Side-chain replacements in a nanobody against an Oleiphilus DbpA RNA binding domain

The target, a DbpA RNA binding domain-containing protein from unclassified Oleiphilus, or possibly one domain of it: AKGDYPQADWVSIEVSGGKRDKVRPGDLLGALTAKGGLDGSDVGKIRIVPNASFVAVKADLARKALNMLNEGNIKGRKFRARKLK

The starting nanobody: QVQLVESGGGLVQTGGSLRLSCAASGRTDGIFFMGWFRQAPGKEREFVSSIDLFRGSTFYANSVKGRFTISRDNAKNTVYLQMNSLKAEDTAVYYCAARENYAGGLRSVSLADYWGQGTQVTVSS

Folding the sequences together gives this model.
């Protein structure tokens, strides 16, 4: 069963919108898992701060995650996403 | 910091019902799953039920399917466990748990990030 998956090989992605932009974890999850995007099992911890958000994704899906976040809308707005080292 | 407070435990006869509640407070905006685990005397803590707070999917241990129902309030910071058709083997301390990581869900003790203090459920004949 897939419910017991340990964290390994995760990277963090920074999104240029946060609490002040009314970004919520569900908005980021929705953007990442839109049609053609990631599965929910590929999305890890999300942290929202006033001016930015951070979402963990599986490392081998980082490029796809960046595409989903940069091409999609969050709260009807576009935000920039970049991979953190 | 997330705090979880359970309520609703008690003594009930076999075949009876109880409804447990777990209220989450603190920095709850990153919680993706909440759920229930239980521990009977001399046994390991085991999974009972969990809910995906964003998608609404529910999960149950086989031993409780059809008898227990997990649900949540609209604000997504309180979850409930409706326990029907209670049996002696359901006697345990019931713990609320929460998880910040979306991957993996919340179906094992090792995946929980936060725990409540527990509420006793005792089912008598």
């Amino acid at each position: 069963a897939k419910g017991d998956y340990p964290q390994a090989d995760w990277v963090s992605i920074e999104v240029s919108g946060g609490k002040r932009d009314k970004v919520r974890p569900g908005d980021l999850l929705g953007a990442l898992t839109a049609k053609g995007g990631l599965d929910g099992s590929d999305v890890g911890k999300i942290r929202i701060v006033p001016n930015a958000s951070f979402v963990a994704v599986k490392a081998d899906l980082a490029r796809k995650a960046l595409n989903m976040l940069n091409e999609g809308n969050i709260k009807g707005r576009k935000f920039r996403a970049r991979k953190l080292k | 910091q997330v705090q979880l407070v359970e309520s609703g435990g008690g003594l009930v006869q076999t075949g009876g019902s109880l409804r447990l509640s777990c209220a989450a407070s603190g920095r709850t905006d990153g919680i993706f799953f909440m759920g229930w685990f239980r521990q009977a005397p001399g046994k390991e803590r085991e999974f009972v039920s969990s809910i995906d707070l964003f998608r609404g999917s529910t999960f149950y241990a086989n031993s409780v399917k059809g008898r227990f129902t997990i649900s949540r309030d609209n604000a997504k910071n309180t979850v409930y466990l409706q326990m029907n058709s209670l049996k002696a083997e359901d006697t345990a301390v019931y713990y609320c748990a929460a998880r910040e990581n979306y991957a993996g869900g919340l179906r094992s003790v090792s995946l929980a990030d936060y725990w409540g203090q527990g509420t006793q459920v005792t089912v008598s004949s």

The site comprises target Pro25, Gly26, Leu29, Thr33, Gly40 and Ser41 in helices, Trp10 and Gly44 through Ile48 in strands, and Val43 in a loop. The binder's CDR1 and CDR2 meet the patch around target Leu29, while CDR3 runs along the stretch from Gly40 to Lys45. Numbering is sequential along each chain and follows no antibody scheme. Every structure and outcome here is a computed prediction, and none is a laboratory measurement. Each round modifies the reference, the best design so far, and is compared with it.

Round 1. With Glu100Tyr, the binder is predicted to grip the target less well. Glu100, in CDR3, lies against target Lys45 and forms a salt bridge with it, whereas the tyrosine variant has no reliable placement. Losing the negative charge beside that lysine is the likely cost.

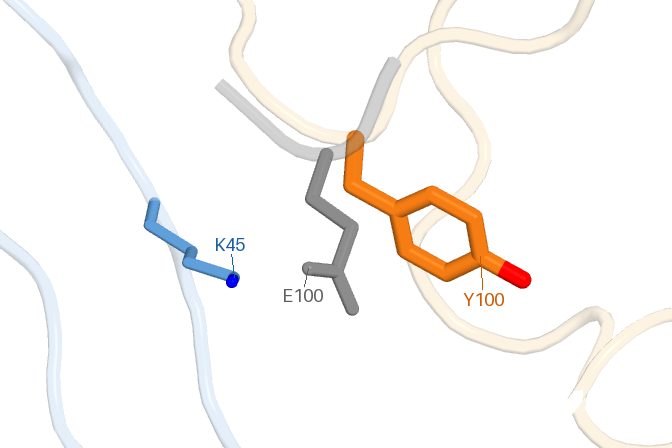
Glu100Tyr beside target Lys45, with the old side chain in gray, the new one in orange and the target in blue. In every panel, a dashed line is a polar contact in that particular model; a bond that most other predictions lack is treated as absent in the text.

Round 2. When Phe54Tyr and Asn101Arg are introduced, the modelled complex is weaker. In the reference, Phe54 of CDR2 rests on target Gly26 and Leu29, and Asn101 of CDR3 on target Gly44. The variant's pose is uncertain. A hydroxyl on a nonpolar patch could be responsible, as could a positive charge near target Lys45.

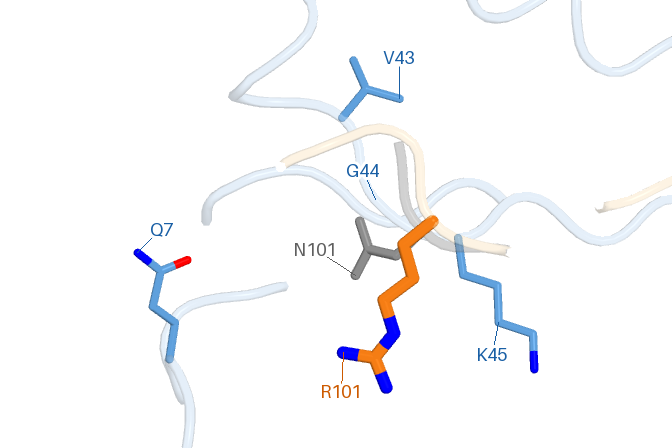
Asn101Arg with target Gln7, Val43, Gly44 and Lys45.

Round 3. Under Ala103Ile and Ser108Arg, both in CDR3, predicted affinity moves downward. Ala103 fits against target Trp10 and Ser41 and makes a backbone hydrogen bond with Val43, while binder Ser108 has no consistent partner. The variant does not dock convincingly. Isoleucine may be too bulky where the backbones meet, though the arginine could also contribute.

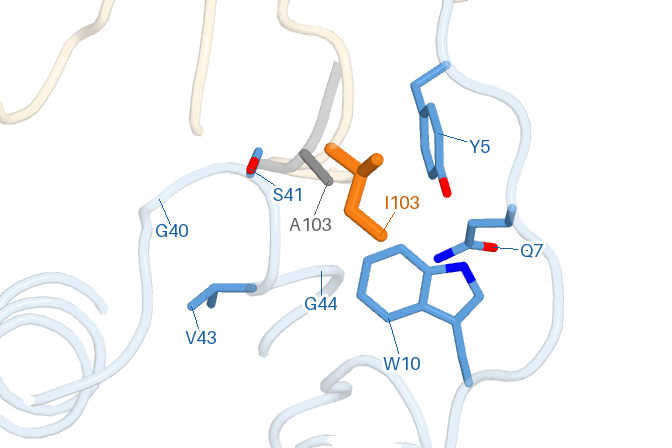
Ala103Ile laid onto the reference pose, near target Trp10, Ser41 and Val43.

Round 4. With Asn101Phe, the binder is expected to hold the target better. The asparagine touches only target Gly44, but the ring covers Trp10 and Lys45 as well. Glycine leaves the strand surface open, and a flat ring plausibly fills that space. Elsewhere, binder Arg55 gains contact with target Leu29, binder Tyr102 gains contact with target Val43, and binder Arg27 no longer sits near the like charge of target Lys19. Asn101Phe is carried forward.

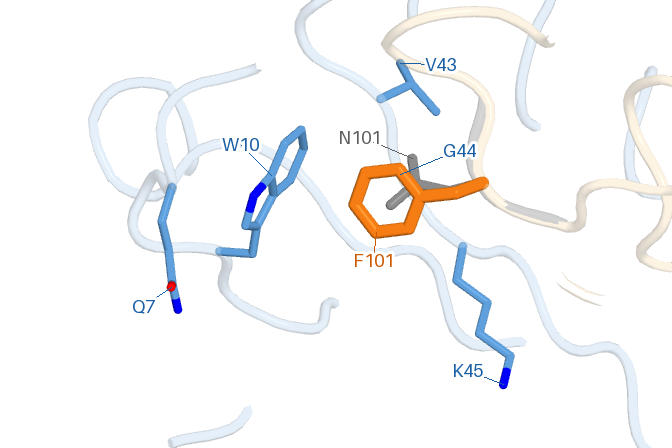
Asn101Phe with target Trp10, Gly44 and Lys45.

Round 5. When Phe32Tyr and Ala103Val are introduced, the predicted complex is much weaker. In the reference, Phe32 of CDR1 leans on target Ile46, and binder Ala103 still sits against target Trp10 and Ser41. No dependable pose emerges for the variant. One replacement brings a hydroxyl to a hydrophobic contact and the other adds branching beside a backbone hydrogen bond, so either might do the damage.

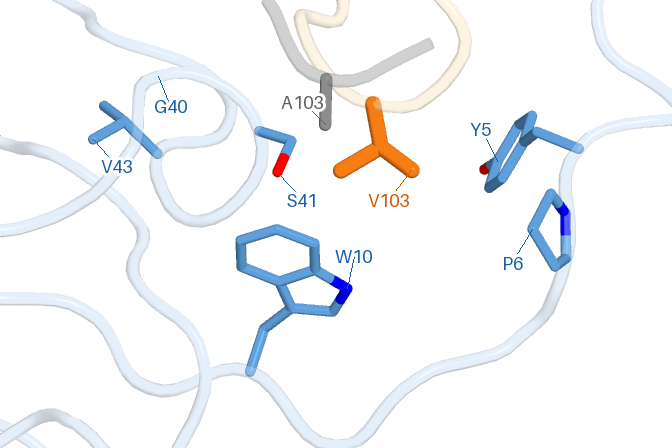
Ala103Val with target Trp10, Gly40, Ser41 and Val43.

Round 6. Under Tyr102His, computed affinity falls sharply. Tyr102, in CDR3, contacts target Leu29, Gly40 and Val43, and its backbone hydrogen-bonds to that of Gly44. The histidine variant cannot be placed with confidence, which suggests that a smaller, more polar ring fills this space between helix and strand poorly.

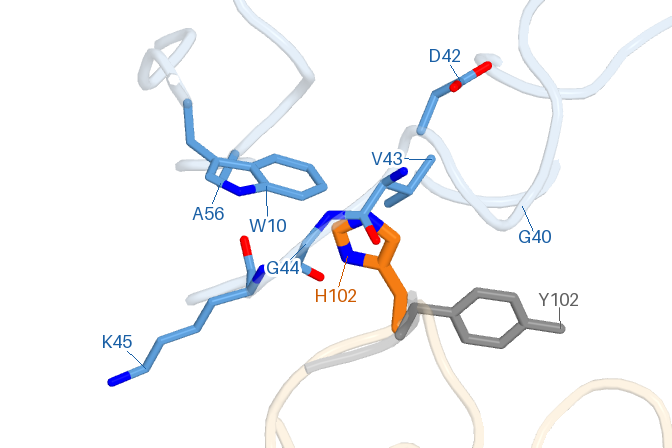
Tyr102His laid onto the reference pose, near target Gly40, Val43 and Gly44.

Round 7. With Tyr102Glu, the modelled grip is far worse. The tyrosine's contacts with target Leu29, Gly40 and Val43 give way to an unresolved interface. Glutamate could in principle make the same backbone bond, so the trouble probably lies in losing the ring and putting a charge against nonpolar residues.

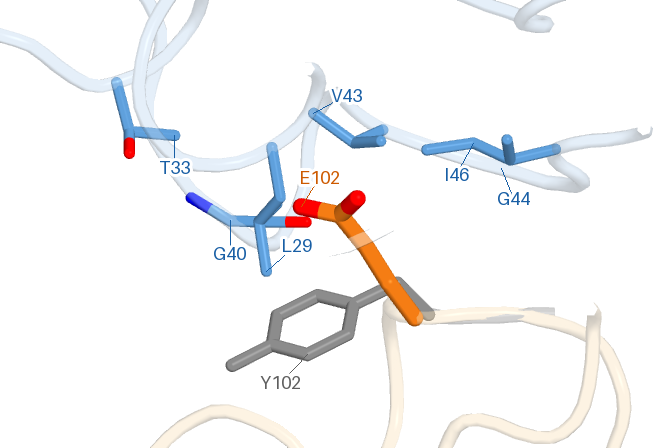
Tyr102Glu laid onto the reference pose, near target Leu29, Gly40 and Val43.

Round 8. When Phe32Asp is introduced, the complex is predicted to be far weaker. Phenylalanine offers target Ile46 a hydrophobic partner, and with aspartate the binder finds no clear position. A short carboxylate is costly to take out of water and seems ill suited to this patch.

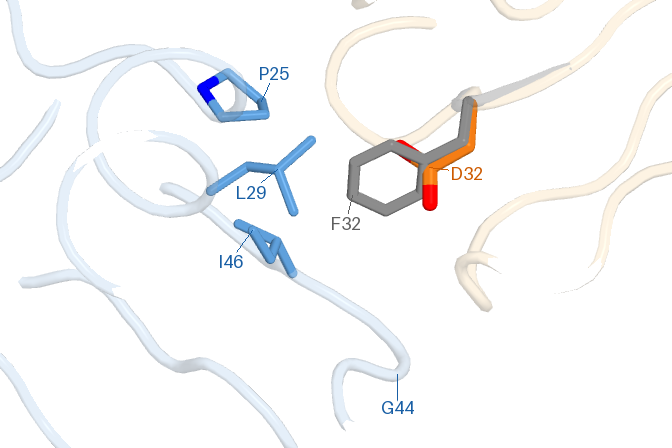
Phe32Asp laid onto the reference pose, near target Pro25, Leu29 and Ile46.

Round 9. Under Glu100Tyr and Phe101Tyr, expected affinity drops steeply. The pair removes the salt bridge to target Lys45 and adds a hydroxyl to the ring covering target Trp10, Gly44 and Lys45, leaving the pose in doubt. Glu100Tyr is unfavorable alone in round 1, but this round cannot apportion the loss.

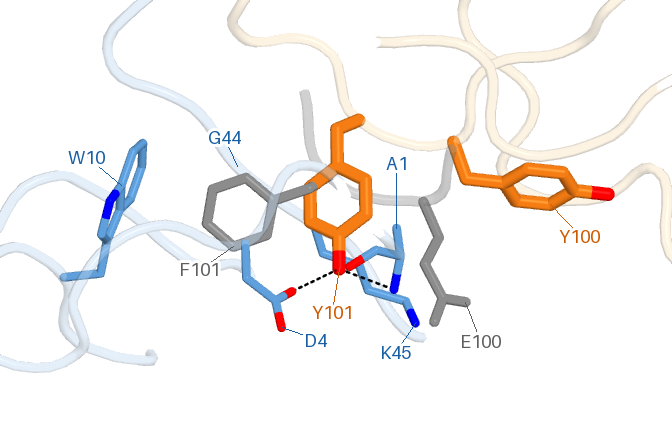
Glu100Tyr and Phe101Tyr with target Trp10, Gly44 and Lys45.

Round 10. With Arg27Tyr and Tyr102Thr, the binder is predicted to grip much less well. Arg27, in CDR1, lies near target Arg47 in this reference, so replacing it could ease repulsion. Threonine, however, has little of the tyrosine's reach toward target Leu29, Gly40 and Val43, and the variant lacks a trustworthy pose. Rounds 6 and 7 make position 102 the likelier cause.

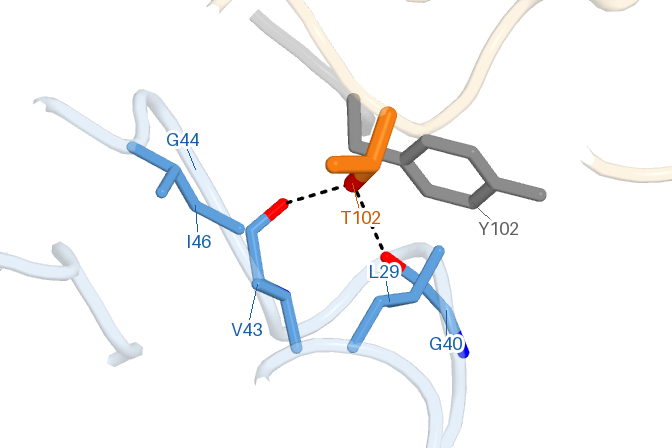
Tyr102Thr with target Leu29, Gly40, Val43 and Gly44.

Round 11. When Phe101Leu is introduced, the computed complex is much weaker. The ring's spread across target Trp10, Gly44 and Lys45 is replaced by no definite arrangement. Hydrophobicity alone appears insufficient, and a flat shape may matter. The contacts do not explain why the starting asparagine supports a pose when leucine does not.

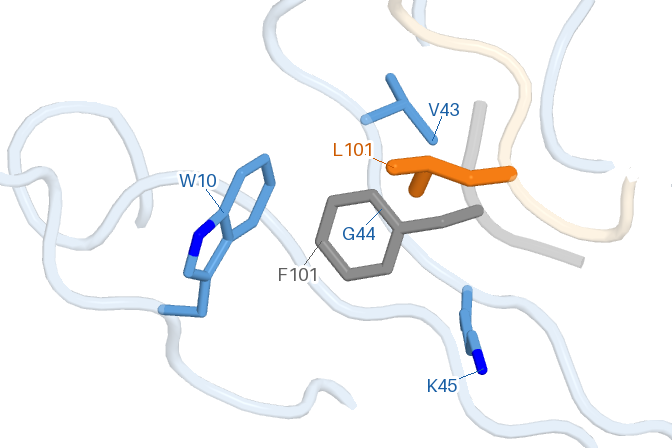
Phe101Leu with target Trp10, Val43, Gly44 and Lys45.

Round 12. Under Glu100Asp, predicted affinity moves upward. Aspartate keeps the salt bridge to target Lys45 while giving up glutamate's packing against it. Binder Phe54 gains contact with target Leu29 as binder Arg55 loses it, and binder Phe101 reaches target Lys2. The shorter acid may hold the same charge pair with less flexibility to surrender. Glu100Asp joins Asn101Phe in the reference.

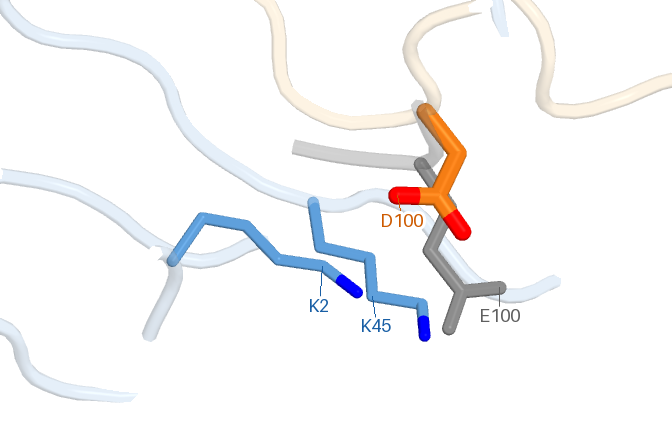
Glu100Asp with target Lys2 and Lys45.

Round 13. With Arg55Trp, the binder's modelled hold on the target is worse. Arg55, in CDR2, only grazes target Thr33 and Gly40, and tryptophan brushes Leu29 and Thr33 just as lightly. Binder Phe101 also loses its contact with target Lys2. The large ring apparently finds too little surface to bury itself against.

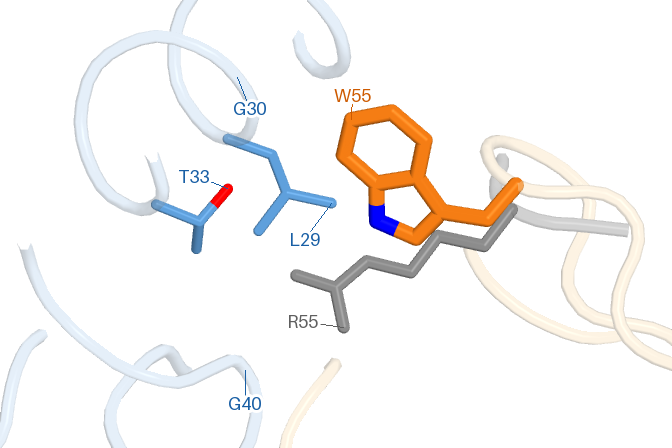
Arg55Trp with target Leu29, Gly30, Thr33 and Gly40.

Round 14. When Tyr102Gln is introduced, the predicted complex is far looser. The tyrosine's seat on target Leu29, Gly40 and Val43 has no reliable counterpart in the variant. Glutamine is neutral, so charge is probably not the whole problem in round 7, and the missing ring fits both results.

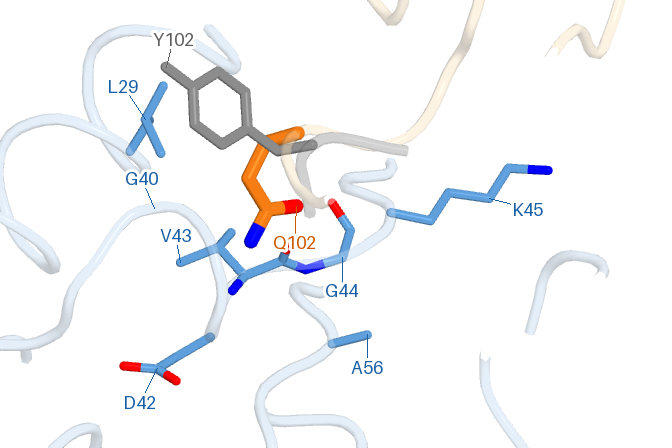
Tyr102Gln laid onto the reference pose, near target Leu29, Gly40 and Val43.

Round 15. Under Phe101Ile and Tyr102Arg, computed affinity declines greatly. Both aromatic rings go, one from target Lys2, Trp10, Gly44 and Lys45 and the other from target Leu29, Gly40 and Val43, and the docking becomes uncertain. The effects cannot be separated, though the result agrees with the earlier single replacements at both positions.

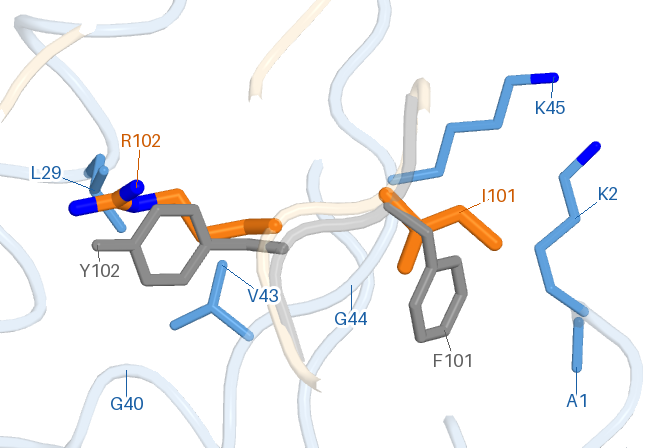
Phe101Ile and Tyr102Arg laid onto the reference pose, near target Lys2, Leu29, Val43 and Lys45.

Round 16. With Phe32Leu and Phe54Pro, the binder is predicted to grip the target far better. In this reference Phe32 touches target Pro25, Leu29 and Ile46, of which leucine keeps only Ile46. Binder Phe54 touches target Pro25, Gly26 and Leu29, and proline keeps Pro25 and Leu29. The contacts alone do not explain the gain. Smaller nonpolar residues may seat more easily against the helix, and proline may stiffen CDR2, but neither replacement is tested alone. Both enter the reference.

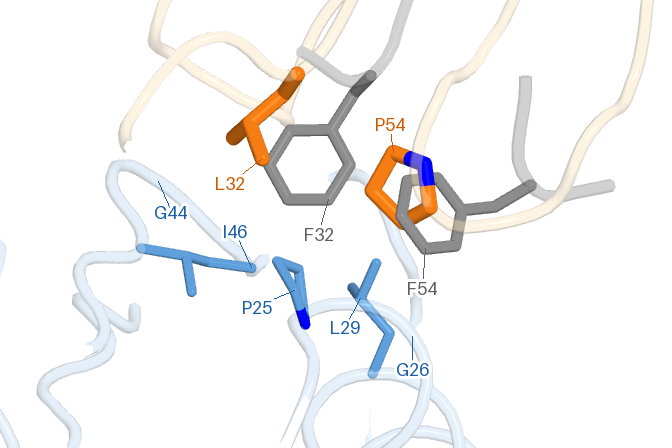
Phe32Leu and Phe54Pro with target Pro25, Gly26, Leu29 and Ile46.

Round 17. When Phe101Tyr is introduced alone, the modelled complex is weaker. Tyrosine retains the contacts with target Trp10, Gly44 and Lys45 and adds a hydrogen bond to Trp10. That bond may not repay the cost of stripping water from the hydroxyl, a reminder that an extra contact need not improve a design.

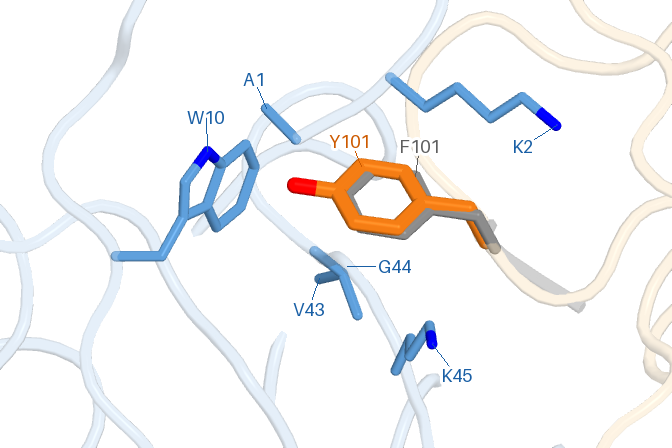
Phe101Tyr with target Trp10, Gly44 and Lys45.

Round 18. Under Asp100Gln, expected affinity moves far downward. Aspartate pairs with target Lys45, while the glutamine variant has no settled pose. Glutamine is close in size to the tolerated glutamate, which points to the lost charge as the cause.

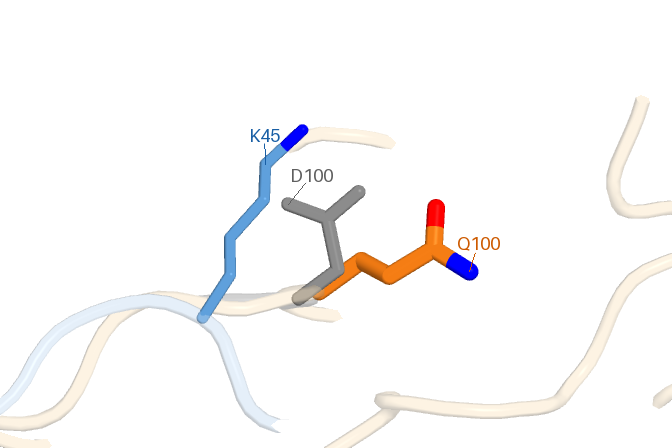
Asp100Gln laid onto the reference pose, beside target Lys45.

The best design is that of round 16, carrying Phe32Leu, Phe54Pro, Glu100Asp and Asn101Phe. It is predicted to bind far better than the start, and its interface is modelled with confidence.

Its sequence: QVQLVESGGGLVQTGGSLRLSCAASGRTDGILFMGWFRQAPGKEREFVSSIDLPRGSTFYANSVKGRFTISRDNAKNTVYLQMNSLKAEDTAVYYCAARDFYAGGLRSVSLADYWGQGTQVTVSS

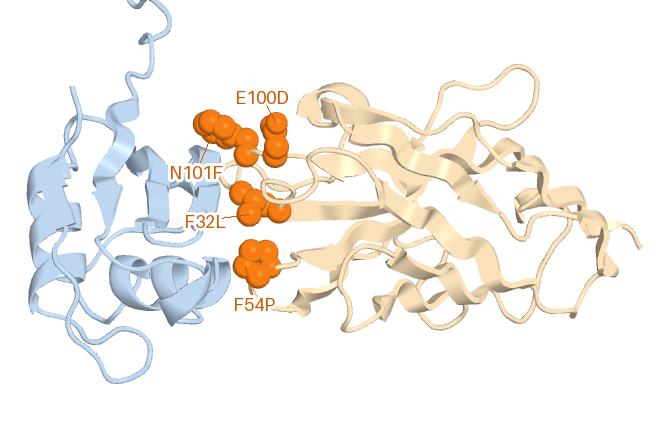
The whole final complex, with the target in pale blue, the binder in pale orange and the side chains that differ from the start as orange spheres.

For this target, the predictions favor an interface carried by binder positions 100 to 103. Position 100 needs an acid facing target Lys45, with aspartate ahead of glutamate. Position 101 does best with phenylalanine over target Trp10, Gly44 and Lys45, and position 102 with tyrosine against target Leu29, Gly40 and Val43. Alanine is the safest choice at 103, where the backbone bonds to target Val43, although larger residues there are tried only alongside other replacements.

On the hydrophobic patch of target Pro25, Leu29 and Ile46, the predictions favor the compact, nonpolar pair of binder Leu32 and Pro54, with binder Arg55 left to hydrogen-bond to target Thr33. They argue against neutralizing position 100, putting leucine or tyrosine at 101, trading Tyr102 for a smaller polar or a charged residue, placing an acid at 32, or using tryptophan at 55.